Nanobody variants against a nuclear transport factor 2 family protein

The target was a nuclear transport factor 2 family protein from the Bacteroidota/Chlorobiota group.

Target sequence: MQIDNLKIAQQYYEGWETSNKELLNVSPELKFTSPDGNFSGAKDFFDQCWQFSGVKFQNKIFLSGGENVCVKYNFPLPDGTAKPMVEWLTVKEGTITEIQVFYDKN

Starting nanobody, numbered sequentially along the chain: QVQLVESGGGLVQAGGSLRLSCAASRSTFRFLPIGWYRQAPGKQRELVADITVGGSTNYADSVKGRFTIARDNAKNTAYLQMNSLKPEDTAVYYCNALTLGPYFSELWGQGTQVTVSS

In silico complex, binder last:
């Protein structure tokens, strides 16, 4: 069966938006990095971040190639603005093994 | 800027009920995860309940089945319904929100006192 890395990434964001962890196909050893913090392992990642489940990632644009999927979106902030973000997902054997998040901290 | 103000605390007899409210100053409240924490004298602040942006709930074991957290985004308000209260529930209750951005930080209300007498 052919693995579709774009679909794996799309399901990851759907899981966040619908509060359904089963759609987040992440490695137990997930490496997550961002301008505001890093997490080692899926448990640490979910413990820190899952409270944001139900959020809507605005205007998602996906680009994929090989093991990589890059996603650009806008994230709504408490001050009424939306922050543009890029996430770089590494997908190996149908599982997301690394997520790097990029945004301007200012 | 979002500000959080708790209300609904007071003195109640064991077995009674109270409903706490956490009113937010802005409609961007709907983008924030919300939690209720409590701190009894001489103890560390502890999580009581939280509710995700999407409405999923989580409870401390000590309050499961007795407390219910809810949010009403149209009113920019979160609630903690506290039933079957025990003297052990006596504490200052704080509303908390998490924000994501240049600083991953917590927004806190000033707290409301709940006192449960025998």
């Amino acid at each position: 069966m052919q693995i579709d890395n774009l679909k794996i990434a799309q399901q990851y964001y759907e899981g966040w938006e619908t509060s359904n962890k089963e759609l987040l196909n992440v490695s137990p050893e997930l490496k997550f990095t961002s301008p505001d913090g890093n997490f080692s392992g899926a448990k640490d990642f979910f413990d820190q971040c899952w409270q944001f489940s139900g959020v809507k990632f605005q205007n998602k644009i996906f680009l994929s190639g090989g093991e990589n999927v890059c996603v650009k979106y806008n994230f709504p902030l408490p001050d009424g603005t939306a922050k543009p973000m890029v996430e770089w997902l590494t997908v190996k054997e149908g599982t997301i093994t690394e997520i790097q998040v990029f945004y301007d901290k200012n | 800027q979002v500000q959080l103000v708790e209300s609904g605390g007071g003195l109640v007899q064991a077995g009674g009920s109270l409903r706490l409210s956490c009113a937010a100053s802005r409609s961007t409240f709907r983008f924030l995860p919300i939690g209720w924490y409590r701190q009894a004298p001489g103890k560390q602040r502890e999580l009581v309940a939280d509710i995700t942006v999407g409405g999923s709930t989580n409870y401390a074991d000590s309050v499961k089945g007795r407390f219910t957290i809810a949010r009403d985004n149209a009113k920019n308000t979160a609630y903690l319904q506290m039933n079957s209260l025990k003297p052990e529930d006596t504490a200052v209750y704080y509303c908390n929100a998490l924000t994501l951005g240049p600083y991953f930080s917590e927004l806190w209300g000033q707290g409301t006192q709940v006192t449960v007498s025998s």

All structures and binding outcomes here were computed rather than measured.

Variant 1 changed F to W at position 31 in CDR1 and L to R at position 98 in CDR3. By the model, it was more likely to bind than the start, which had no reliable placement. W31 lay against target V55, K56 and P76, and R98 against target Q51. The broader ring and longer polar chain plausibly suited these patches, though neither was tested alone. This became the template for further edits.

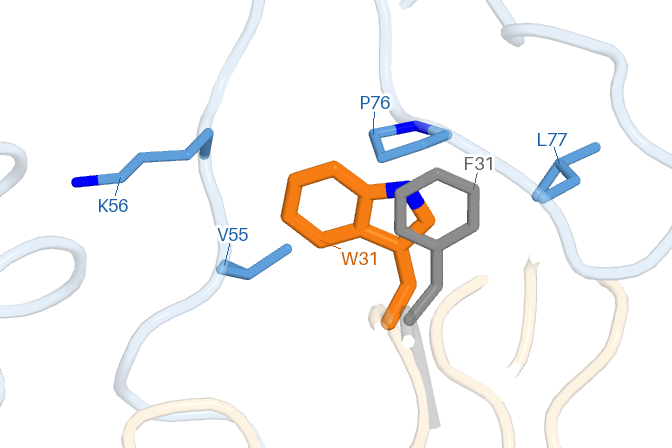
F to W at position 31 near target V55, K56 and P76, with the old side chain gray, the new orange and target residues blue. Dashes in these pictures mark polar contacts in a single prediction; only those that persist from model to model count as bonds in the text.

Variant 2, T to R at position 28 in CDR1, had far lower predicted affinity than the template. T28 had touched target P78 and hydrogen-bonded to its backbone. With arginine the binding position became uncertain, perhaps because a long chain could not replace that close-fitting hydroxyl.

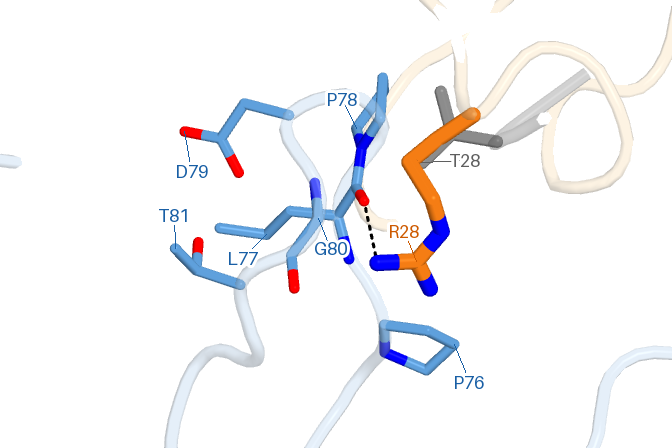
T to R at position 28 beside target P78, D79 and G80.

Variant 3 combined V to L at position 53 in CDR2 with L to I at position 100 in CDR3, and was expected to be a much weaker binder. V53 had made backbone hydrogen bonds with target Q51 and S53 while fitting against target F52, G54 and V55. L100 had met target F75. No dependable complex emerged, although both edits preserved hydrophobicity.

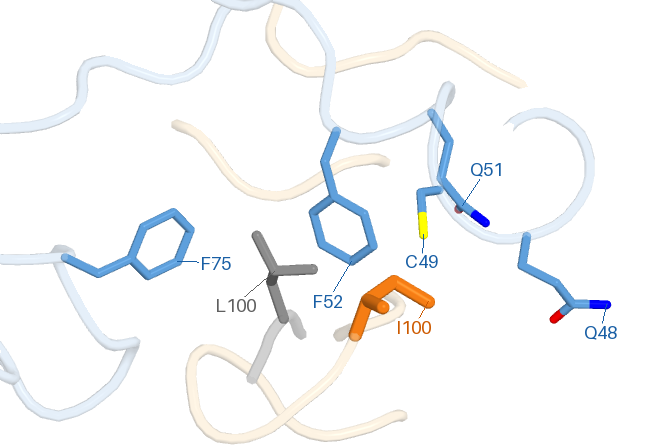
L to I at position 100, overlaid on the template pose near target F52 and F75.

Variant 4 changed P to F at position 33, T to D at position 52 and V to Y at position 53. Predicted affinity was far lower. In CDR1, P33 had rested on target Q51 and F52, while T52 and V53 of CDR2 met the same stretch. Added bulk or charge there may explain why placement became unreliable.

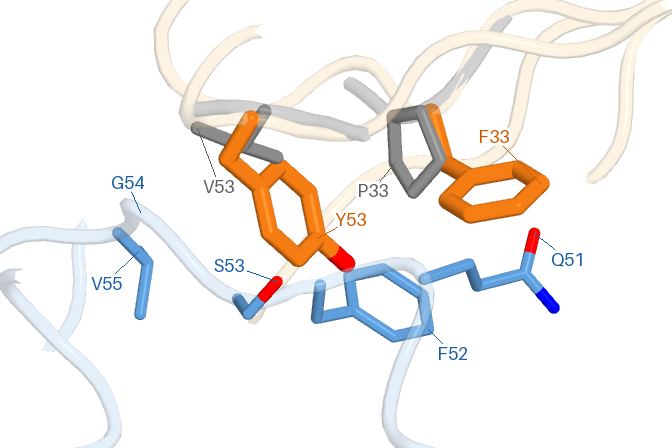
V to Y at position 53 and P to F at position 33, overlaid on the template pose near target Q51 through V55.

Variant 5, R to D at position 26 in CDR1, was less likely to bind, by the model. R26 had hydrogen-bonded to the backbone of target D79. The new contacts were uncertain, but an aspartate side chain could not donate that bond and might have repelled the target's acid.

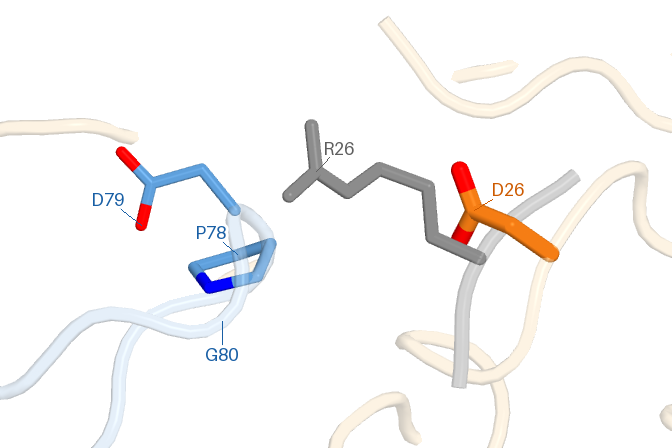
R to D at position 26 near target P78, D79 and G80.

Variant 6 changed only L to I at position 100, and predicted affinity was far lower. Leucine had leaned on target F75, whereas isoleucine left the complex unresolved, possibly because it branches nearer the backbone. This edit could account for variant 3, leaving the effect of L53 unknown.

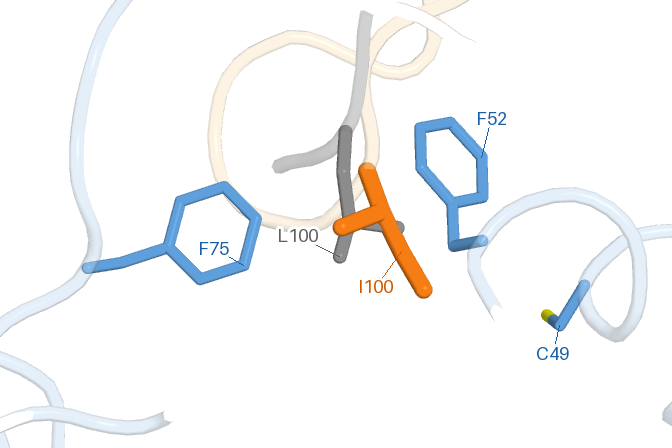
L to I at position 100 near target C49, F52 and F75.

With T to I at position 28 and R to I at position 98, variant 7 was expected to bind much more weakly. It lost the hydroxyl beside the backbone of target P78 and the arginine against target Q51, and could not be placed reliably. Either site may have needed a polar group.

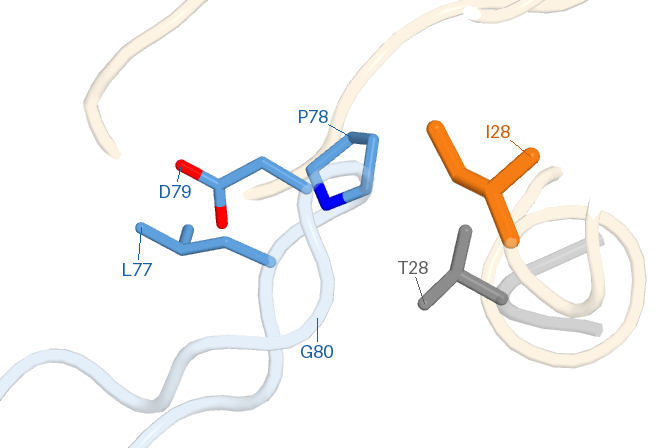
T to I at position 28, overlaid on the template pose near target P78 and D79.

Variant 8 carried P to V at position 33, V to F at position 53 and Y to L at position 103. The model rated it far less likely to bind. P33 and V53 had both contacted target F52, while binder Y103 in CDR3 had only grazed target D36. Crowding around target F52 was plausible, but no trustworthy structure confirmed it.

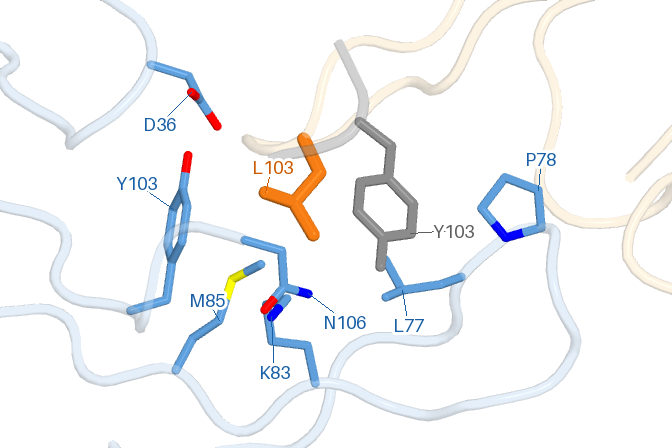
Y to L at position 103, overlaid on the template pose near target D36, K83 and M85.

Variant 9 changed P to A at position 33, L to Y at position 100 and G to D at position 101, giving far lower predicted affinity. The proline against target Q51 and F52 and the leucine against target F75 were gone, and no clear pose remained. G101 had been near target D36, so charge repulsion may have contributed.

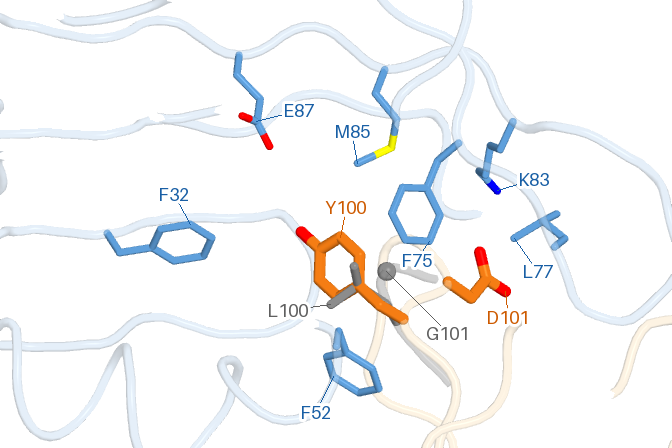
L to Y at position 100 and G to D at position 101 near target F52, F75 and M85.

Variant 10, Y to K at position 103, was expected to be a stronger binder and became the template. Both side chains only brushed target D36, so contacts did not explain the gain. Longer-range attraction between lysine and that acid was one possibility.

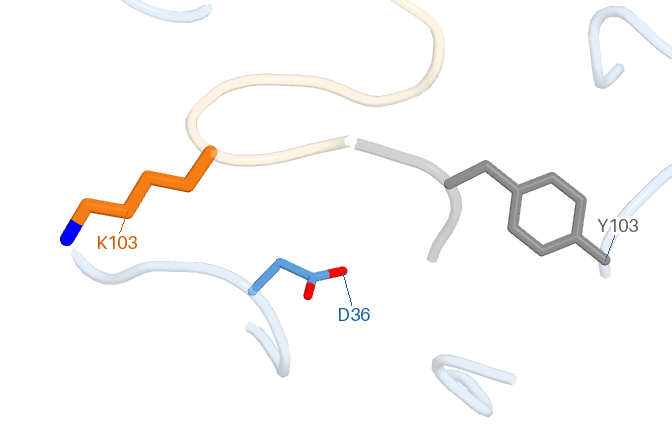
Y to K at position 103 near target D36, with the earlier binder overlaid on the new pose.

For variant 11, T to D at position 99 in CDR3, predicted affinity was far below the new template's. T99 had sat against target P78, and aspartate left the placement in doubt. A charge beside that nonpolar ring was probably costly to shield from water.

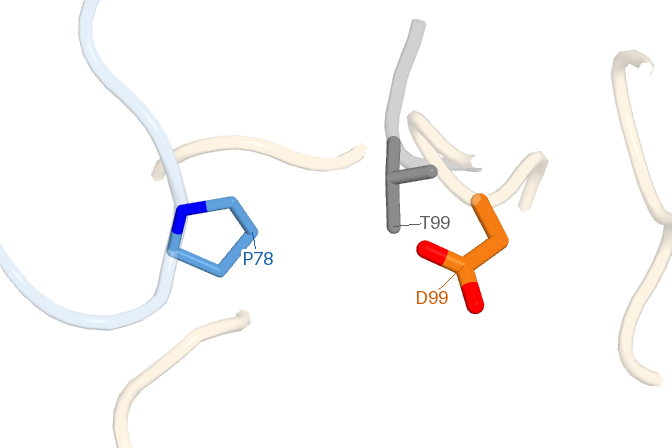
T to D at position 99 beside target P78.

Variant 12 paired W to F at position 31 with V to A at position 53 and was much less likely to bind, by the model. Both edits shrank side chains that had covered target V55 and its neighbors. Lost hydrophobic coverage may have been why the complex no longer settled.

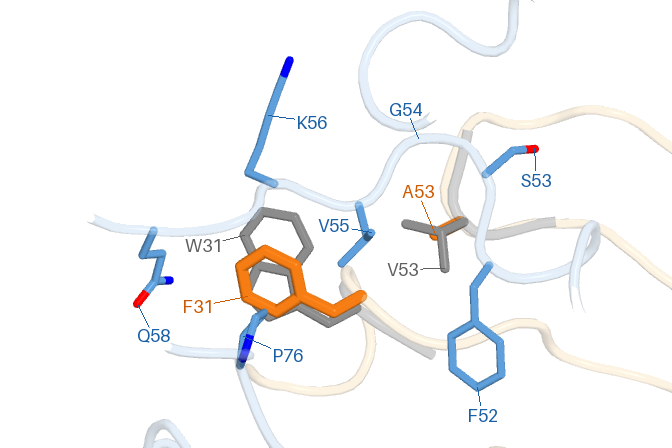
W to F at position 31 and V to A at position 53, overlaid on the template pose near target F52, V55 and P76.

Variant 13, T to H at position 52, left predicted affinity about unchanged. Histidine met target Q51 as threonine had, and binder R98 gained a contact with target F52. The site appeared to tolerate a larger polar residue, but the template kept T52.

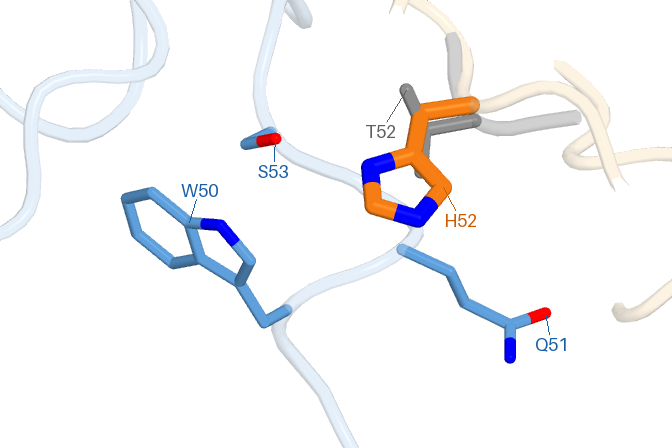
T to H at position 52 near target W50, Q51 and S53.

Variant 14 changed W to Y at position 31, T to Y at position 52 and F to H at position 104. A much weaker binder was expected. W31 had covered target V55, K56 and P76, T52 had met target Q51, and F104 in CDR3 had met target D36. The replacements' contacts were uncertain and their effects inseparable.

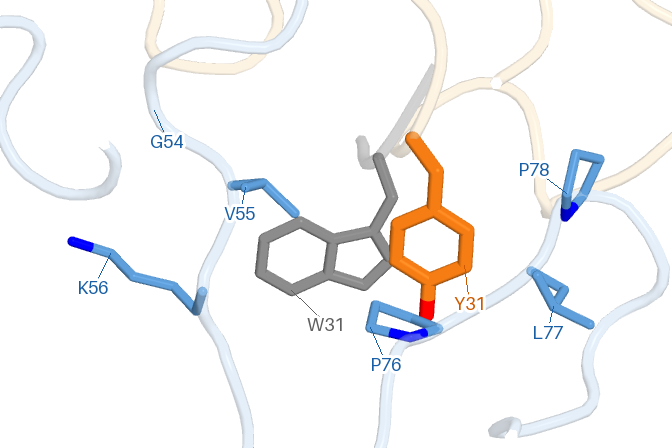
W to Y at position 31 near target V55, K56 and P76.

Variant 15, P to E at position 33, was far less likely to bind, by the model. Proline had fitted against target Q51 and F52, while glutamate gave no credible arrangement. A flexible, charged chain probably suited that aromatic surface poorly.

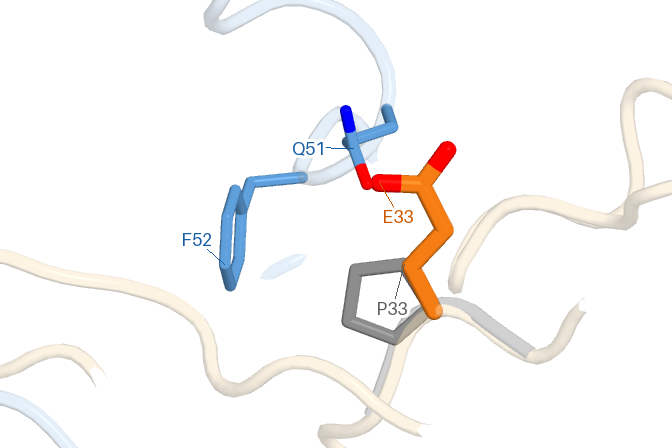
P to E at position 33, overlaid on the template pose near target Q51 and F52.

Variant 16 changed R to S at position 26, W to F at position 31 and L to F at position 32. Predicted affinity was much lower. In this template L32 had pressed on target P78, R26 had only skimmed it, and W31 had reached target P76. These CDR1 edits left the pose undefined, perhaps by disturbing the fit along that loop.

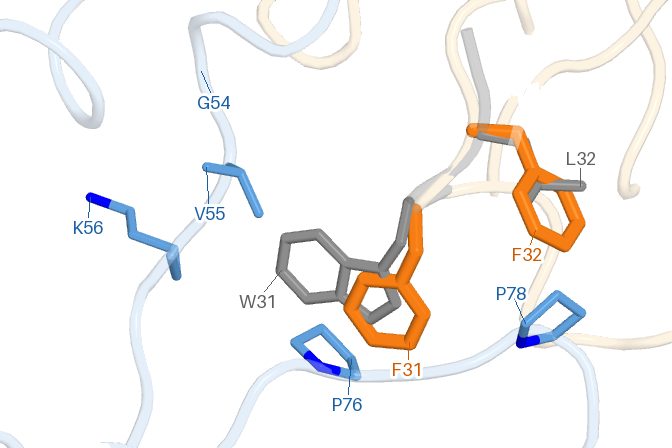
W to F at position 31 and L to F at position 32 near target V55, P76 and P78.

Variant 17 changed L to F at position 100, G to V at position 101 and P to F at position 102. Predicted affinity was much higher, and it became the template. Position 100 shifted from target F75, L77 and K83 to target D36, L77, M85 and Y103. Where glycine had hardly reached target F52, binder V101 engaged target C49, F52 and F75. Position 102 left target Q48 for target F32, S34, C49, M85, V101 and Y103. Binder R98 also gained contact with target F52, and binder K103 with target D36. Together, the edits seemed to fill a largely hydrophobic pocket.

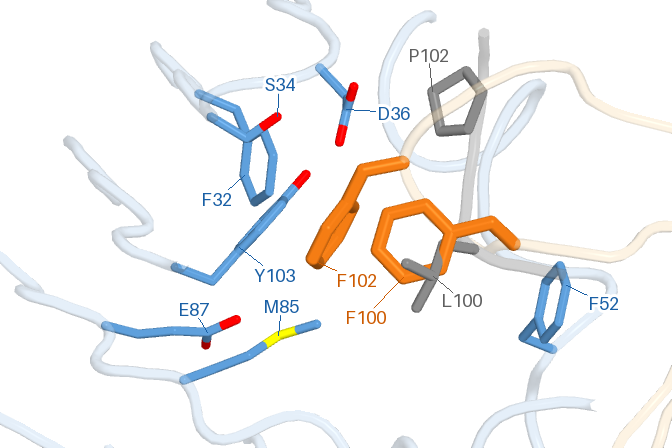
P to F at position 102 and L to F at position 100 near target F32, M85 and Y103.

Variant 18, F to Y at position 102, was expected to be a stronger binder and was kept. The ring retained target F32, C49, M85 and V101, lost target S34 and Y103, and gained a hydrogen bond to target E87. The added hydroxyl probably satisfied an acid bordering the hydrophobic pocket.

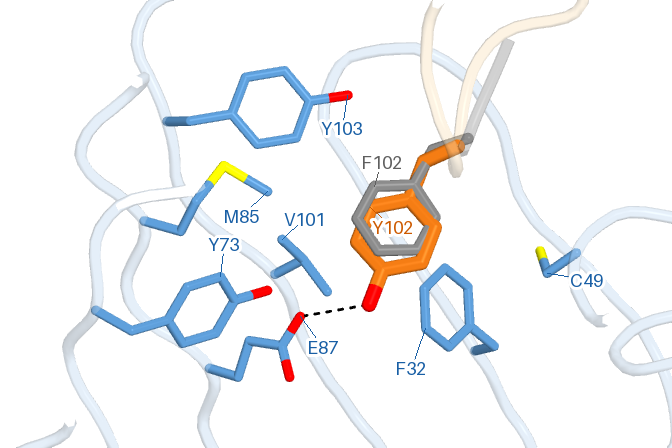
F to Y at position 102 near target F32, M85 and E87.

Variant 18 was the best overall, with far higher predicted affinity than the start. It carried the new residues W31, R98, F100, V101, Y102 and K103.

Final sequence: QVQLVESGGGLVQAGGSLRLSCAASRSTFRWLPIGWYRQAPGKQRELVADITVGGSTNYADSVKGRFTIARDNAKNTAYLQMNSLKPEDTAVYYCNARTFVYKFSELWGQGTQVTVSS

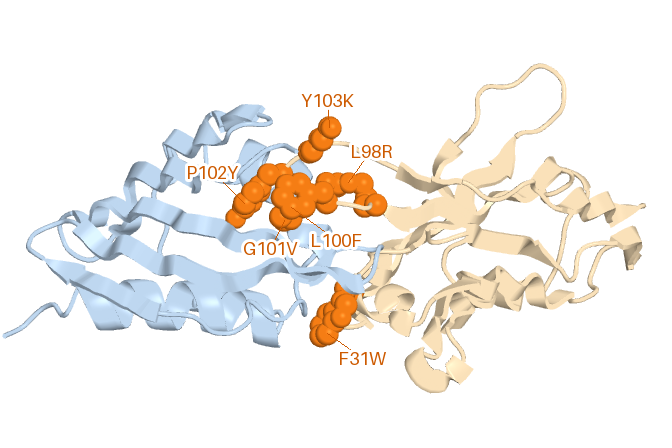
The final complex, with the target pale blue, the binder pale orange and side chains differing from the start as orange spheres.

The predictions favored a hydrophobic CDR3 tip with a well-placed hydroxyl. Binder F100 ended against target F75, L77, K83, M85 and Y103, binder V101 lay against target W16, F52 and F75, and Y102 combined aromatic packing with a bond to target E87. Basic residues flanked them, with R98 hydrogen-bonding to target Q51 and the backbone of target Q48, and K103 lying beside target D36.

Elsewhere, the favored designs held a broad W31 over target V55, K56 and P76, with compact P33 and V53 at target F52. Their hydrogen-bond donors R26 and T28 reached the backbone of target D79 and P78, and position 52 accepted threonine or histidine. Single edits argued against aspartate at 26 or 99, glutamate at 33, arginine at 28 and isoleucine at 100. Replacing W31 or V53 was also disfavored, though only ever alongside other edits.